Side-chain edits in a minibinder against the RelE toxin

The binder covers a surface of RelE made of a helix, an adjoining strand and nearby loops, where hydrophobic side chains lie among acidic and basic ones. This RelE is an addiction module toxin from Hyphomicrobiales, and the binder is a helical protein of 94 residues.

Target sequence: MRRPPVSVVELAGYRARANALLTTDEQAAVVDLIAFDPTCGDLIPGTGGLRKLRVGRSGIGKRGGARVVYFFHDPQVPIFLLALYAKNEKADLSASERREFAGLTKELIRRWTRA

Starting binder: GLTKEEELEKLYKKFRENAEDAKDDSESEKVKIFKLALAELVLVKRKVGLSQKEIEEGFEEIKEIAKEIIFKPLSEERQKEIFKEGKELLEKLQ

Backbone model:
Amino acid sequence: MRRPPVSVVELAGYRARANALLTTDEQAAVVDLIAFDPTCGDLIPGTGGLRKLRVGRSGIGKRGGARVVYFFHDPQVPIFLLALYAKNEKADLSASERREFAGLTKELIRRWTRA
Amino acid sequence: GLTKEEELEKLYKKFRENAEDAKDDSESEKVKIFKLALAELVLVKRKVGLSQKEIEEGFEEIKEIAKEIIFKPLSEERQKEIFKEGKELLEKLQ
Repeated sequence: MRRPPVSVVELAGYRARANALLTTDEQAAVVDLIAFDPTCGDLIPGTGGLRKLRVGRSGIGKRGGARVVYFFHDPQVPIFLLALYAKNEKADLSASERREFAGLTKELIRRWTRA
Repeated sequence: GLTKEEELEKLYKKFRENAEDAKDDSESEKVKIFKLALAELVLVKRKVGLSQKEIEEGFEEIKEIAKEIIFKPLSEERQKEIFKEGKELLEKLQ
């Protein structure tokens, strides 16, 4: 019996950027990859579990890759898709952004782990 | 809608473009782009009803593009490991 995928939750901010930057097929492929291979993205140091994943985009200047920021803790907690940004938009999350997402993910874990 | 052949050609063209864009990236980034192409192949299967033989052929084509563009510097042993991981992912996604 194959291992079930980890559940994926798209936060509203992620969804808005994904709709702007990725096709529907690209969005689905990202979700499927992360759900079945949750550790595929690189850990972002000092964030307690945030990861980033490079995704290609078709037809957009041929050089405009995007970055998905997501959080994976363990298989019993959903993966949260937190942010998406174009490569030319920023190189990395700021320290402030990283702290904000770390706080958000702790709260999301708390809500999902309460019985 | 697009035929099976048209959907596959669209996928291969996109992967080739993304692979060219990533050819000087780290091995880790190259592997991620390869795995993303495999996830897209499964979506094509769902969309147009690819047979098991057809998805296997798609996997081989994606593999050949990757060998040509992004995995060329890697040892044959490392490439085999990556392709084994990719085959396992493809099976999980289906």

All structures and binding effects described here come from computation, and none was measured. Each round makes one edit to the binder, using the running best as its base and point of comparison.

Round 1. Binder Asp21, in helix 1, forms a salt bridge with target Arg54. What does Asp21 to Tyr do? Result: Predicted binding is about the same, and the starting design stays the running best. The tyrosine gives up the bridge and lies against target Gly61 and Lys62, so loop contact may make up for the lost charge pair.

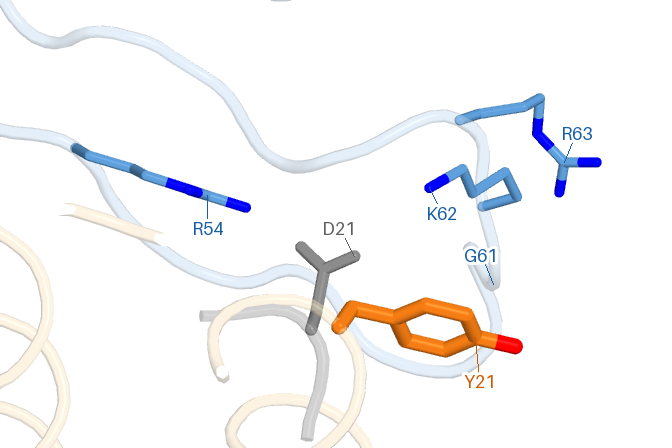
Asp21 to Tyr, with the old side chain gray, the new one orange, and target Arg54, Gly61, Lys62 and Arg63 blue. These views use one predicted model apiece and draw its polar contacts as dashes; the text follows the consensus of the predictions, so the two can differ.

Round 2. In helix 2, binder Ile33 rests against target Arg54. How does Ile33 to Val fare? Result: The variant is predicted to bind about as well, and Ile33 stays. The shorter valine hardly reaches Arg54, and binder Asp21 loses its bridge to that arginine, which suggests some slack in these contacts.

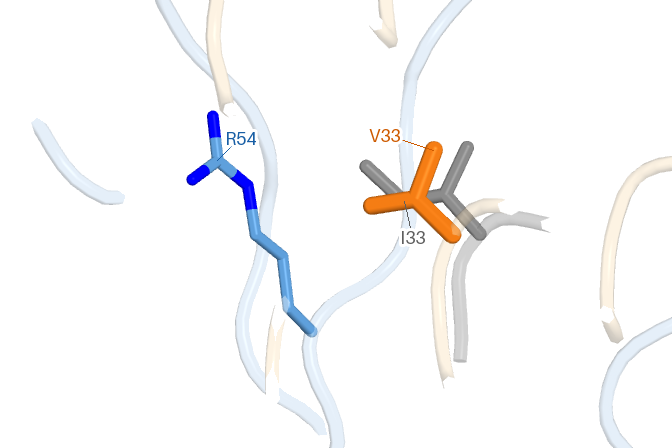
Ile33 to Val beside target Arg54.

Round 3. Binder Lys14, in helix 1, lies against target Glu26 and Ser58 and forms a salt bridge with the glutamate. What follows from Lys14 to Thr? Result: The design is predicted to bind worse, so the edit is dropped. The binder cannot be placed reliably on the target, leaving no contacts to interpret. A short, beta-branched threonine may lack the necessary reach or suit the helix poorly.

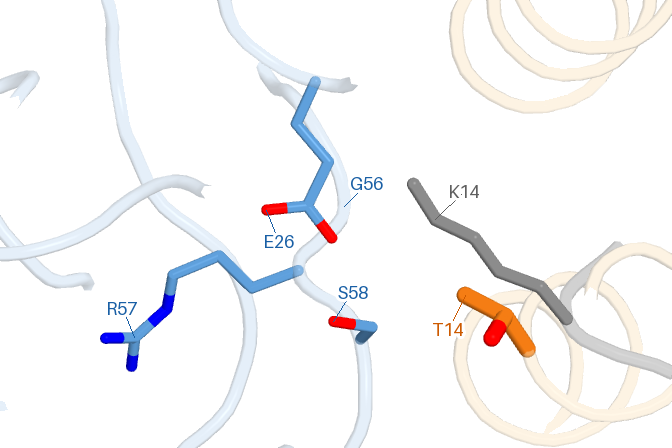
Lys14 to Thr with target Glu26, Arg57 and Ser58.

Round 4. From the loop before helix 2, binder Asp25 pairs with target Arg54. Does Asp25 to Glu matter? Result: Predicted binding is essentially unchanged, and Asp25 remains. The longer acid keeps the salt bridge and adds one to target Lys87, perhaps too exposed to water to contribute much.

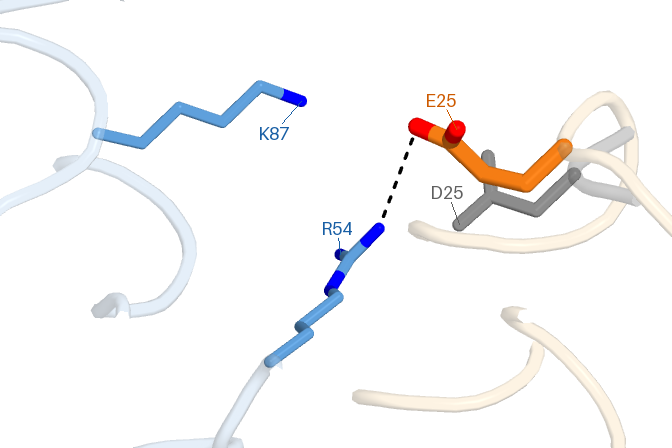
Asp25 to Glu with target Arg54 and Lys87.

Round 5. Binder Glu91, in helix 4, has a backbone hydrogen bond with target Arg2. What comes of reversing its charge with Glu91 to Lys? Result: The two designs are predicted to bind similarly, and the edit is set aside. The lysine only grazes Arg2, so this contact probably carries little weight.

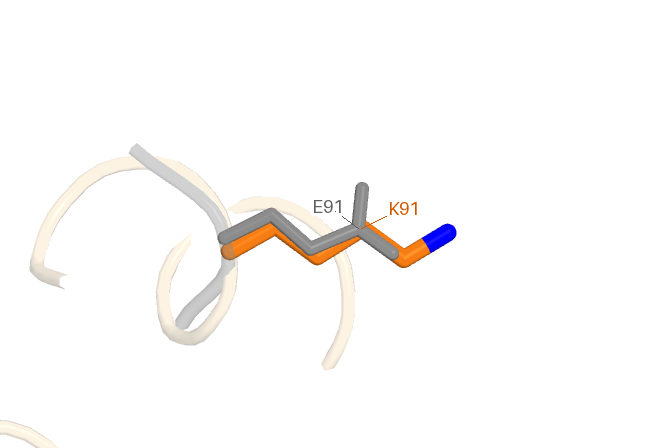
Glu91 to Lys, with no target residue near enough to be drawn.

Round 6. Binder Glu29, in helix 2, touches target Arg54 and sits near the like charge of target Asp42. How does Glu29 to Trp compare? Result: This variant is predicted to bind worse, and Glu29 is retained. No dependable arrangement of the complex emerges, so the cause is uncertain. The bulky indole may not fit beside Arg54, or the acid may be useful there.

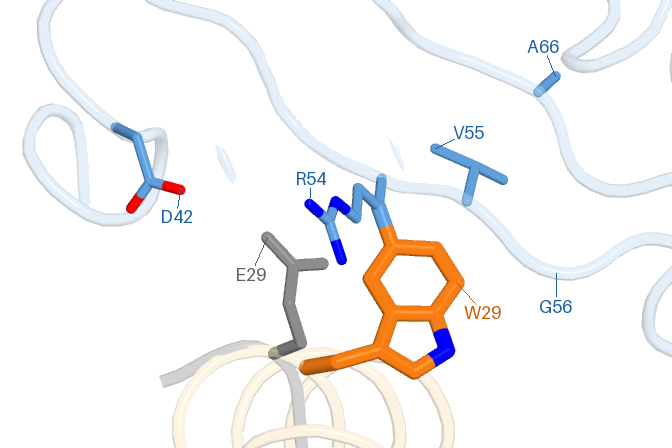
Glu29 to Trp among target Asp42, Arg54, Val55 and Gly56.

Round 7. Binder Ala22, in helix 1, makes only marginal contact with target Arg54. What happens with Ala22 to Val? Result: The design is predicted to bind better and becomes the running best. Valine settles against Arg54, while binder Leu43 gains contact with target Asp25. The added methyl groups plausibly fill space beside the arginine that alanine leaves open.

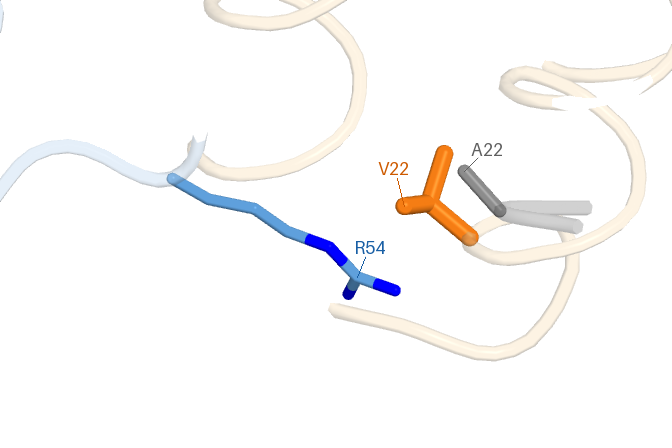
Ala22 to Val next to target Arg54.

Round 8. Near the end of helix 4, binder Leu93 contacts target Asp32 and Phe36. What is the effect of Leu93 to Met? Result: With methionine the design is predicted to bind far better, and the edit joins Val22 in the running best. Met93 lies against Phe36 without the Asp32 contact, and binder Leu89 shifts from target Leu33 to Phe36. A flexible, unbranched chain may let this helix fit more comfortably around the aromatic ring.

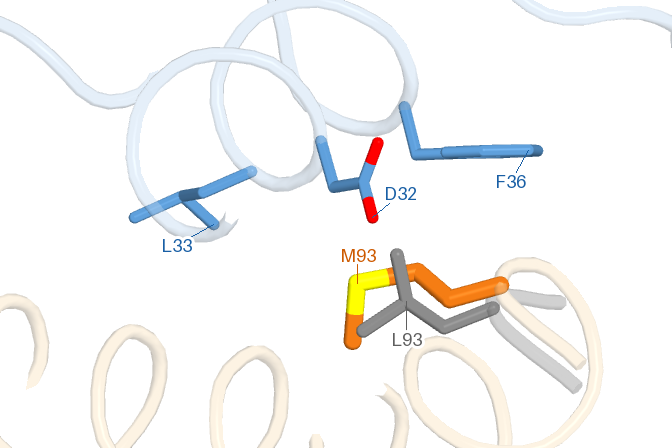
Leu93 to Met with target Asp32, Leu33 and Phe36.

Round 9. Binder Lys32, in helix 2, forms a salt bridge with target Asp42 and touches target Leu53. Where does Lys32 to Gln lead? Result: The variant is predicted to bind far better, so Gln32 is carried forward. Glutamine hydrogen bonds to the backbone of target Cys40 and Arg54 and nestles against Cys40 and Leu53. Binder Glu29 also gains a bridge to Arg54 and no longer sits close to Asp42. An amide can both donate and accept hydrogen bonds, which likely suits this exposed backbone better than lysine does.

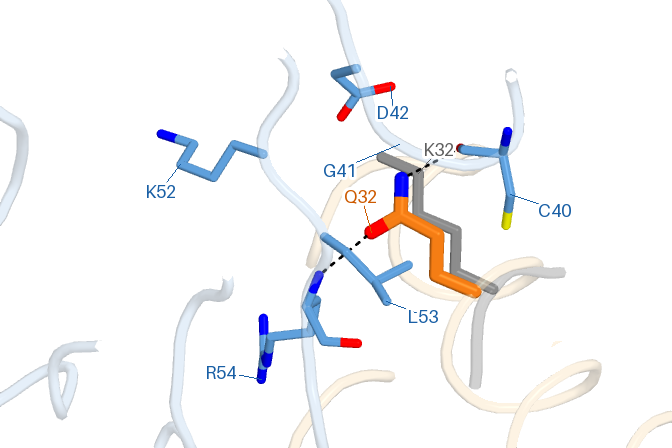
Lys32 to Gln among target Cys40, Asp42, Leu53 and Arg54.

Round 10. Binder Asp25 still bridges from its loop to target Arg54. What if Asp25 to Ser removes the charge? Result: Little changes in predicted binding, and the running best stands. Serine scarcely meets Arg54, but binder Asp21 and Glu29 may already give that arginine enough acidic partners.

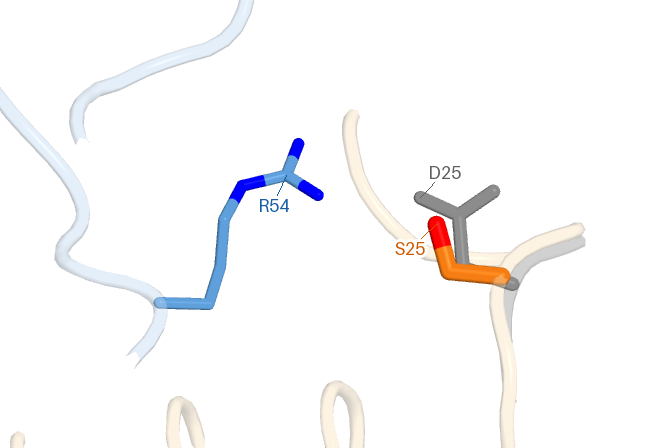
Asp25 to Ser near target Arg54.

Round 11. Binder Gln32, in helix 2, bonds to the backbone of target Cys40 and Arg54 and contacts target Leu53. How does Gln32 to Tyr turn out? Result: The design is predicted to bind far worse, and glutamine stays. Tyrosine touches target Cys40, Gly41, Leu53 and Arg54, but its hydrogen bonds go to target Asp42 and the Lys52 backbone instead. Binder Asp21 also loses its bridge to Arg54. Despite its contacts, the large ring probably cannot reproduce glutamine's fit to the backbone.

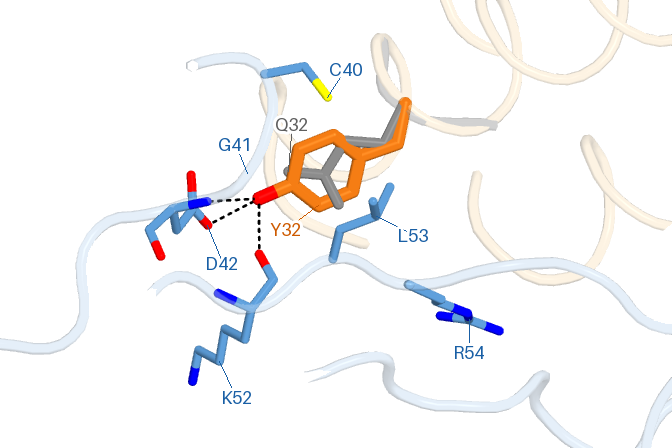
Gln32 to Tyr with target Cys40, Asp42, Lys52 and Arg54.

Round 12. Binder Glu40, in helix 2, just brushes target Glu26 and Ala29. Does Glu40 to Asp make a difference? Result: Predicted binding holds level, and the edit is not kept. Aspartate is similarly remote from target Asp25 and Ala29, and binder Lys14 loses contact with target Arg57. Neither acid seems to engage the target enough to matter.

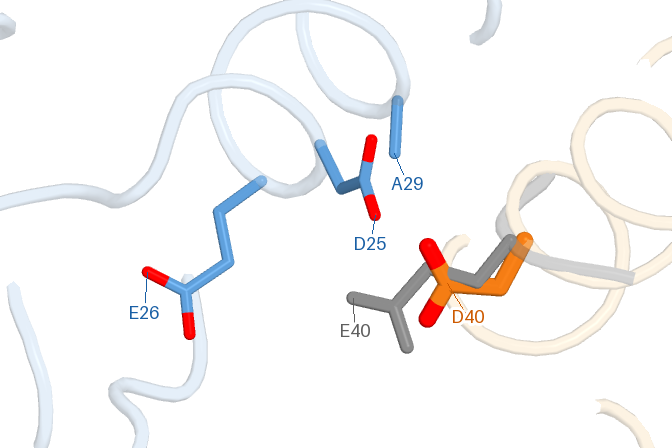
Glu40 to Asp near target Asp25, Glu26 and Ala29.

Round 13. In the running best, Lys14 of helix 1 touches target Glu26 and Arg57 and pairs with the glutamate's charge. What does Lys14 to Phe bring? Result: The variant is predicted to bind about equally well, and Lys14 remains. The ring lies against target Glu26, Arg57 and Ser58, while binder Glu40 gains contact with target Ala29. Set beside threonine, tried in an earlier design, this suggests that reach matters more here than charge.

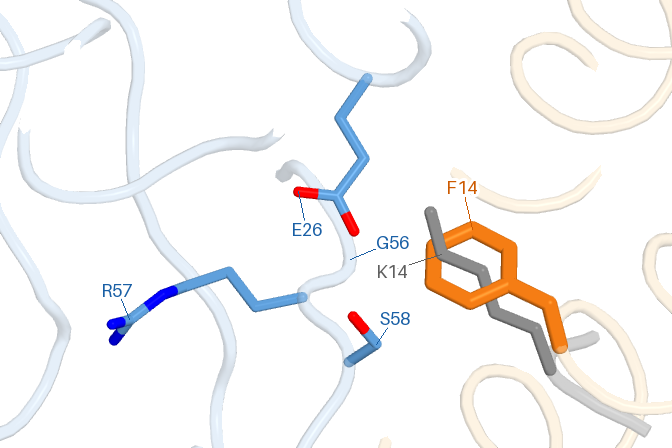
Lys14 to Phe with target Glu26, Arg57 and Ser58.

Round 14. Binder Leu43, in helix 2, covers target Asp25, Ala28 and Ala29. How does the design respond to Leu43 to Arg? Result: There is no clear shift in predicted binding, so leucine stays. Arginine keeps the alanine contacts and trades Asp25 for a salt bridge with target Asp32. Its hydrocarbon stem can apparently stand in for leucine.

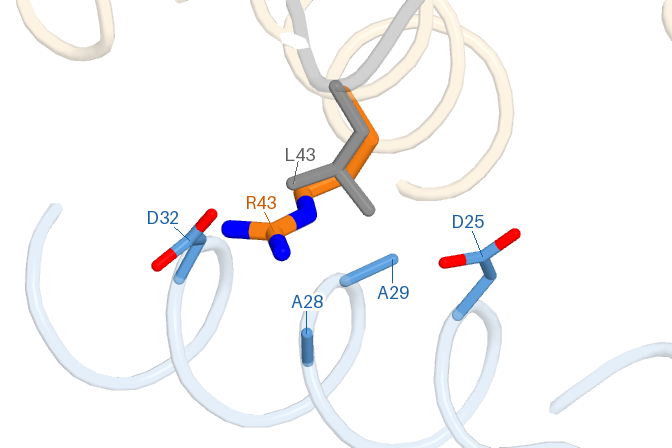
Leu43 to Arg beside target Asp25, Ala28, Ala29 and Asp32.

Round 15. Binder Glu40 sits in helix 2 at the fringe of target Glu26 and Ala29. What about Glu40 to Arg? Result: Binding is predicted to be much the same, and Glu40 is kept. Arginine reaches Ala29, while binder Lys14 no longer rests against target Glu26 and Arg57. The gain and the losses may cancel.

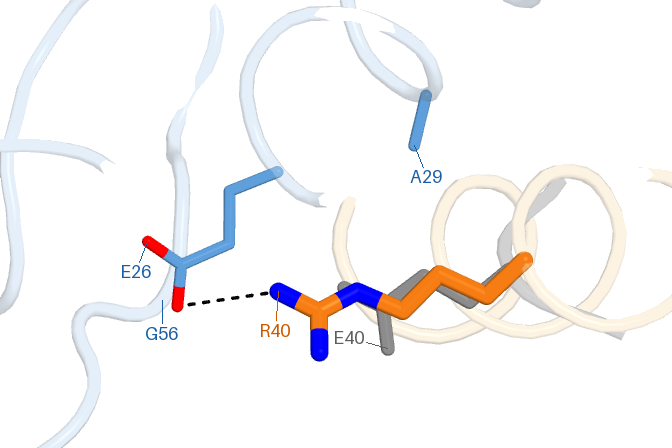
Glu40 to Arg with target Glu26, Ala29 and Gly56.

Round 16. Binder Met93, in helix 4, leans on target Phe36. What does Met93 to Lys change? Result: The lysine variant is predicted to bind comparably, and methionine remains. Lysine contacts both Phe36 and target Asp32, while binder Lys14 loses touch with target Arg57. Lysine and methionine are both long and unbranched, unlike leucine, which supports the idea that shape and flexibility count here.

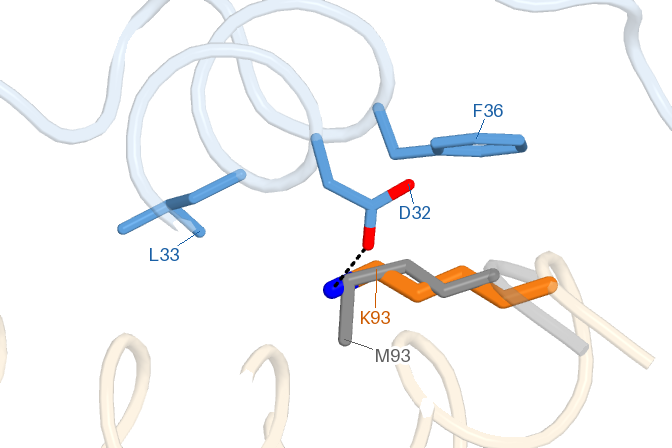
Met93 to Lys beside target Asp32, Leu33 and Phe36.

Round 17. Early in helix 2, binder Ser28 hydrogen bonds to target Asp42. How does Ser28 to Thr do? Result: The prediction hardly moves, and Ser28 stays. Threonine touches Asp42 without the hydrogen bond, so that bond appears replaceable by simple contact.

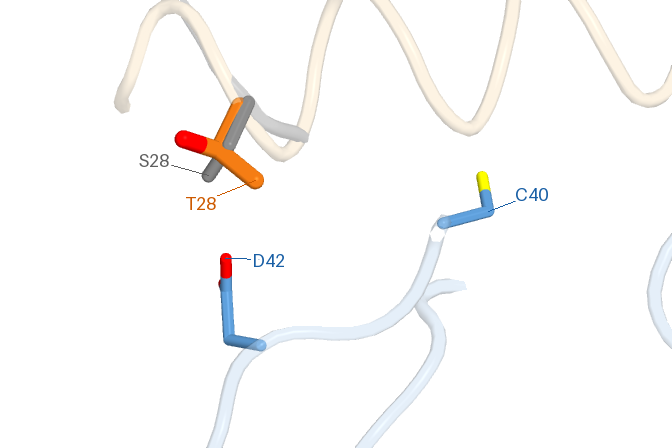
Ser28 to Thr near target Cys40 and Asp42.

Round 18. Binder Asn18, in helix 1, sits against target Gly56. What follows from Asn18 to Arg? Result: The design is predicted to bind about as well as the running best, which stands. Arginine keeps the Gly56 contact and bridges to target Glu26, and binder Lys92 gains a hydrogen bond to the backbone of target Phe36. Binder Lys14, however, loses its contacts with target Glu26 and Arg57, so one positive residue may simply be replacing another.

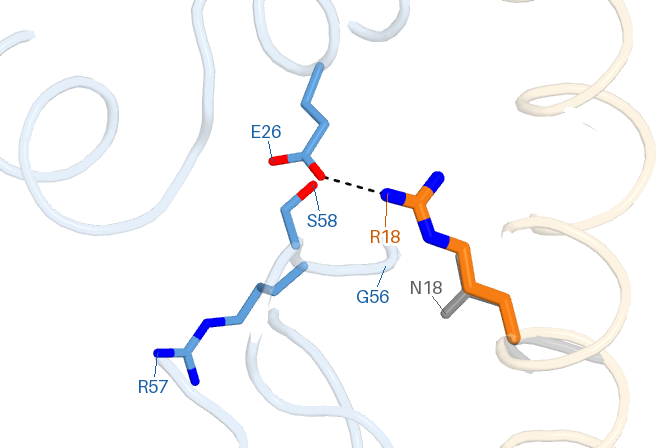
Asn18 to Arg with target Glu26, Gly56 and Arg57.

Round 19. Binder Gln32, in helix 2, links the backbone of target Cys40 and Arg54 while touching target Leu53. What happens with Gln32 to His? Result: Predicted binding is roughly equal, and Gln32 is retained. Histidine preserves those backbone bonds and lies against Cys40, Leu53 and Arg54, though binder Lys14 and Lys92 lose contact with target Arg57 and Phe36, respectively. Its compact ring can donate and accept hydrogen bonds, probably mimicking the amide in a way tyrosine cannot.

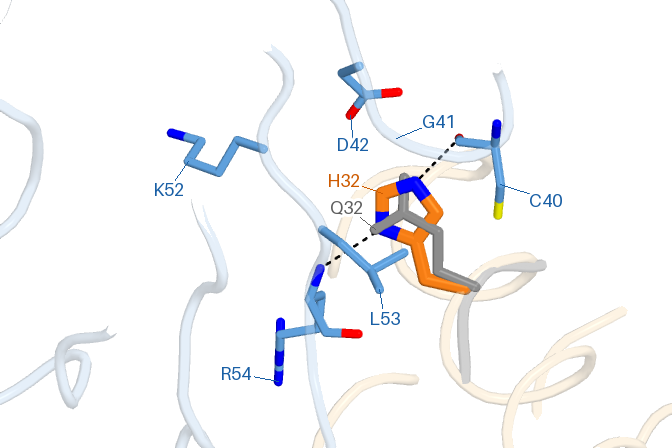
Gln32 to His among target Cys40, Leu53 and Arg54.

The overall best design carries Ala22 to Val, Lys32 to Gln and Leu93 to Met. It is predicted to bind far better than the starting design, and its interface is modelled with confidence.

Final binder: GLTKEEELEKLYKKFRENAEDVKDDSESEKVQIFKLALAELVLVKRKVGLSQKEIEEGFEEIKEIAKEIIFKPLSEERQKEIFKEGKELLEKMQ

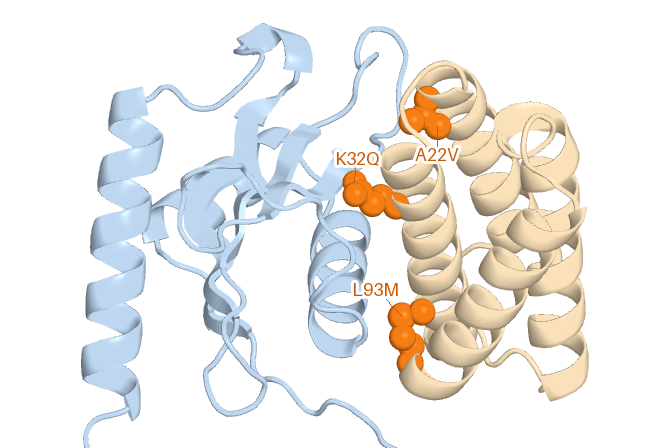
The whole final complex, with the target pale blue, the binder pale orange and the side chains that differ from the start as orange spheres.

What does this target want from a binder? At binder position 32, the predictions favor glutamine or histidine, which hydrogen bond to the backbone of target Cys40 and Arg54. At binder position 93 they favor a long, unbranched chain, methionine or lysine, against target Phe36. Around target Arg54 they favor valine over alanine at binder position 22, amid the binder's acids Asp21, Asp25 and Glu29, although the bridge from either aspartate can be spared individually.

Binder position 14 appears to need a long or large side chain reaching target Glu26, with or without a charge. Binder Leu36 and Ala39 cover the hydrophobic patch around target Ala29, while binder Lys35, Arg46 and Lys47 pair with target Asp37, Asp32 and Asp25, respectively. These contacts persist in the final model, but no edit tests them. The substitutions tried at binder positions 28, 33, 40, 43 and 91 make little predicted difference.

The predictions argue against tyrosine or lysine at binder position 32, leucine at 93, tryptophan at 29 and threonine at 14. They also show no clear reward for the new salt bridges from binder positions 18, 25 and 43, and on the whole favor close fit and well-placed backbone hydrogen bonds over added charge pairs.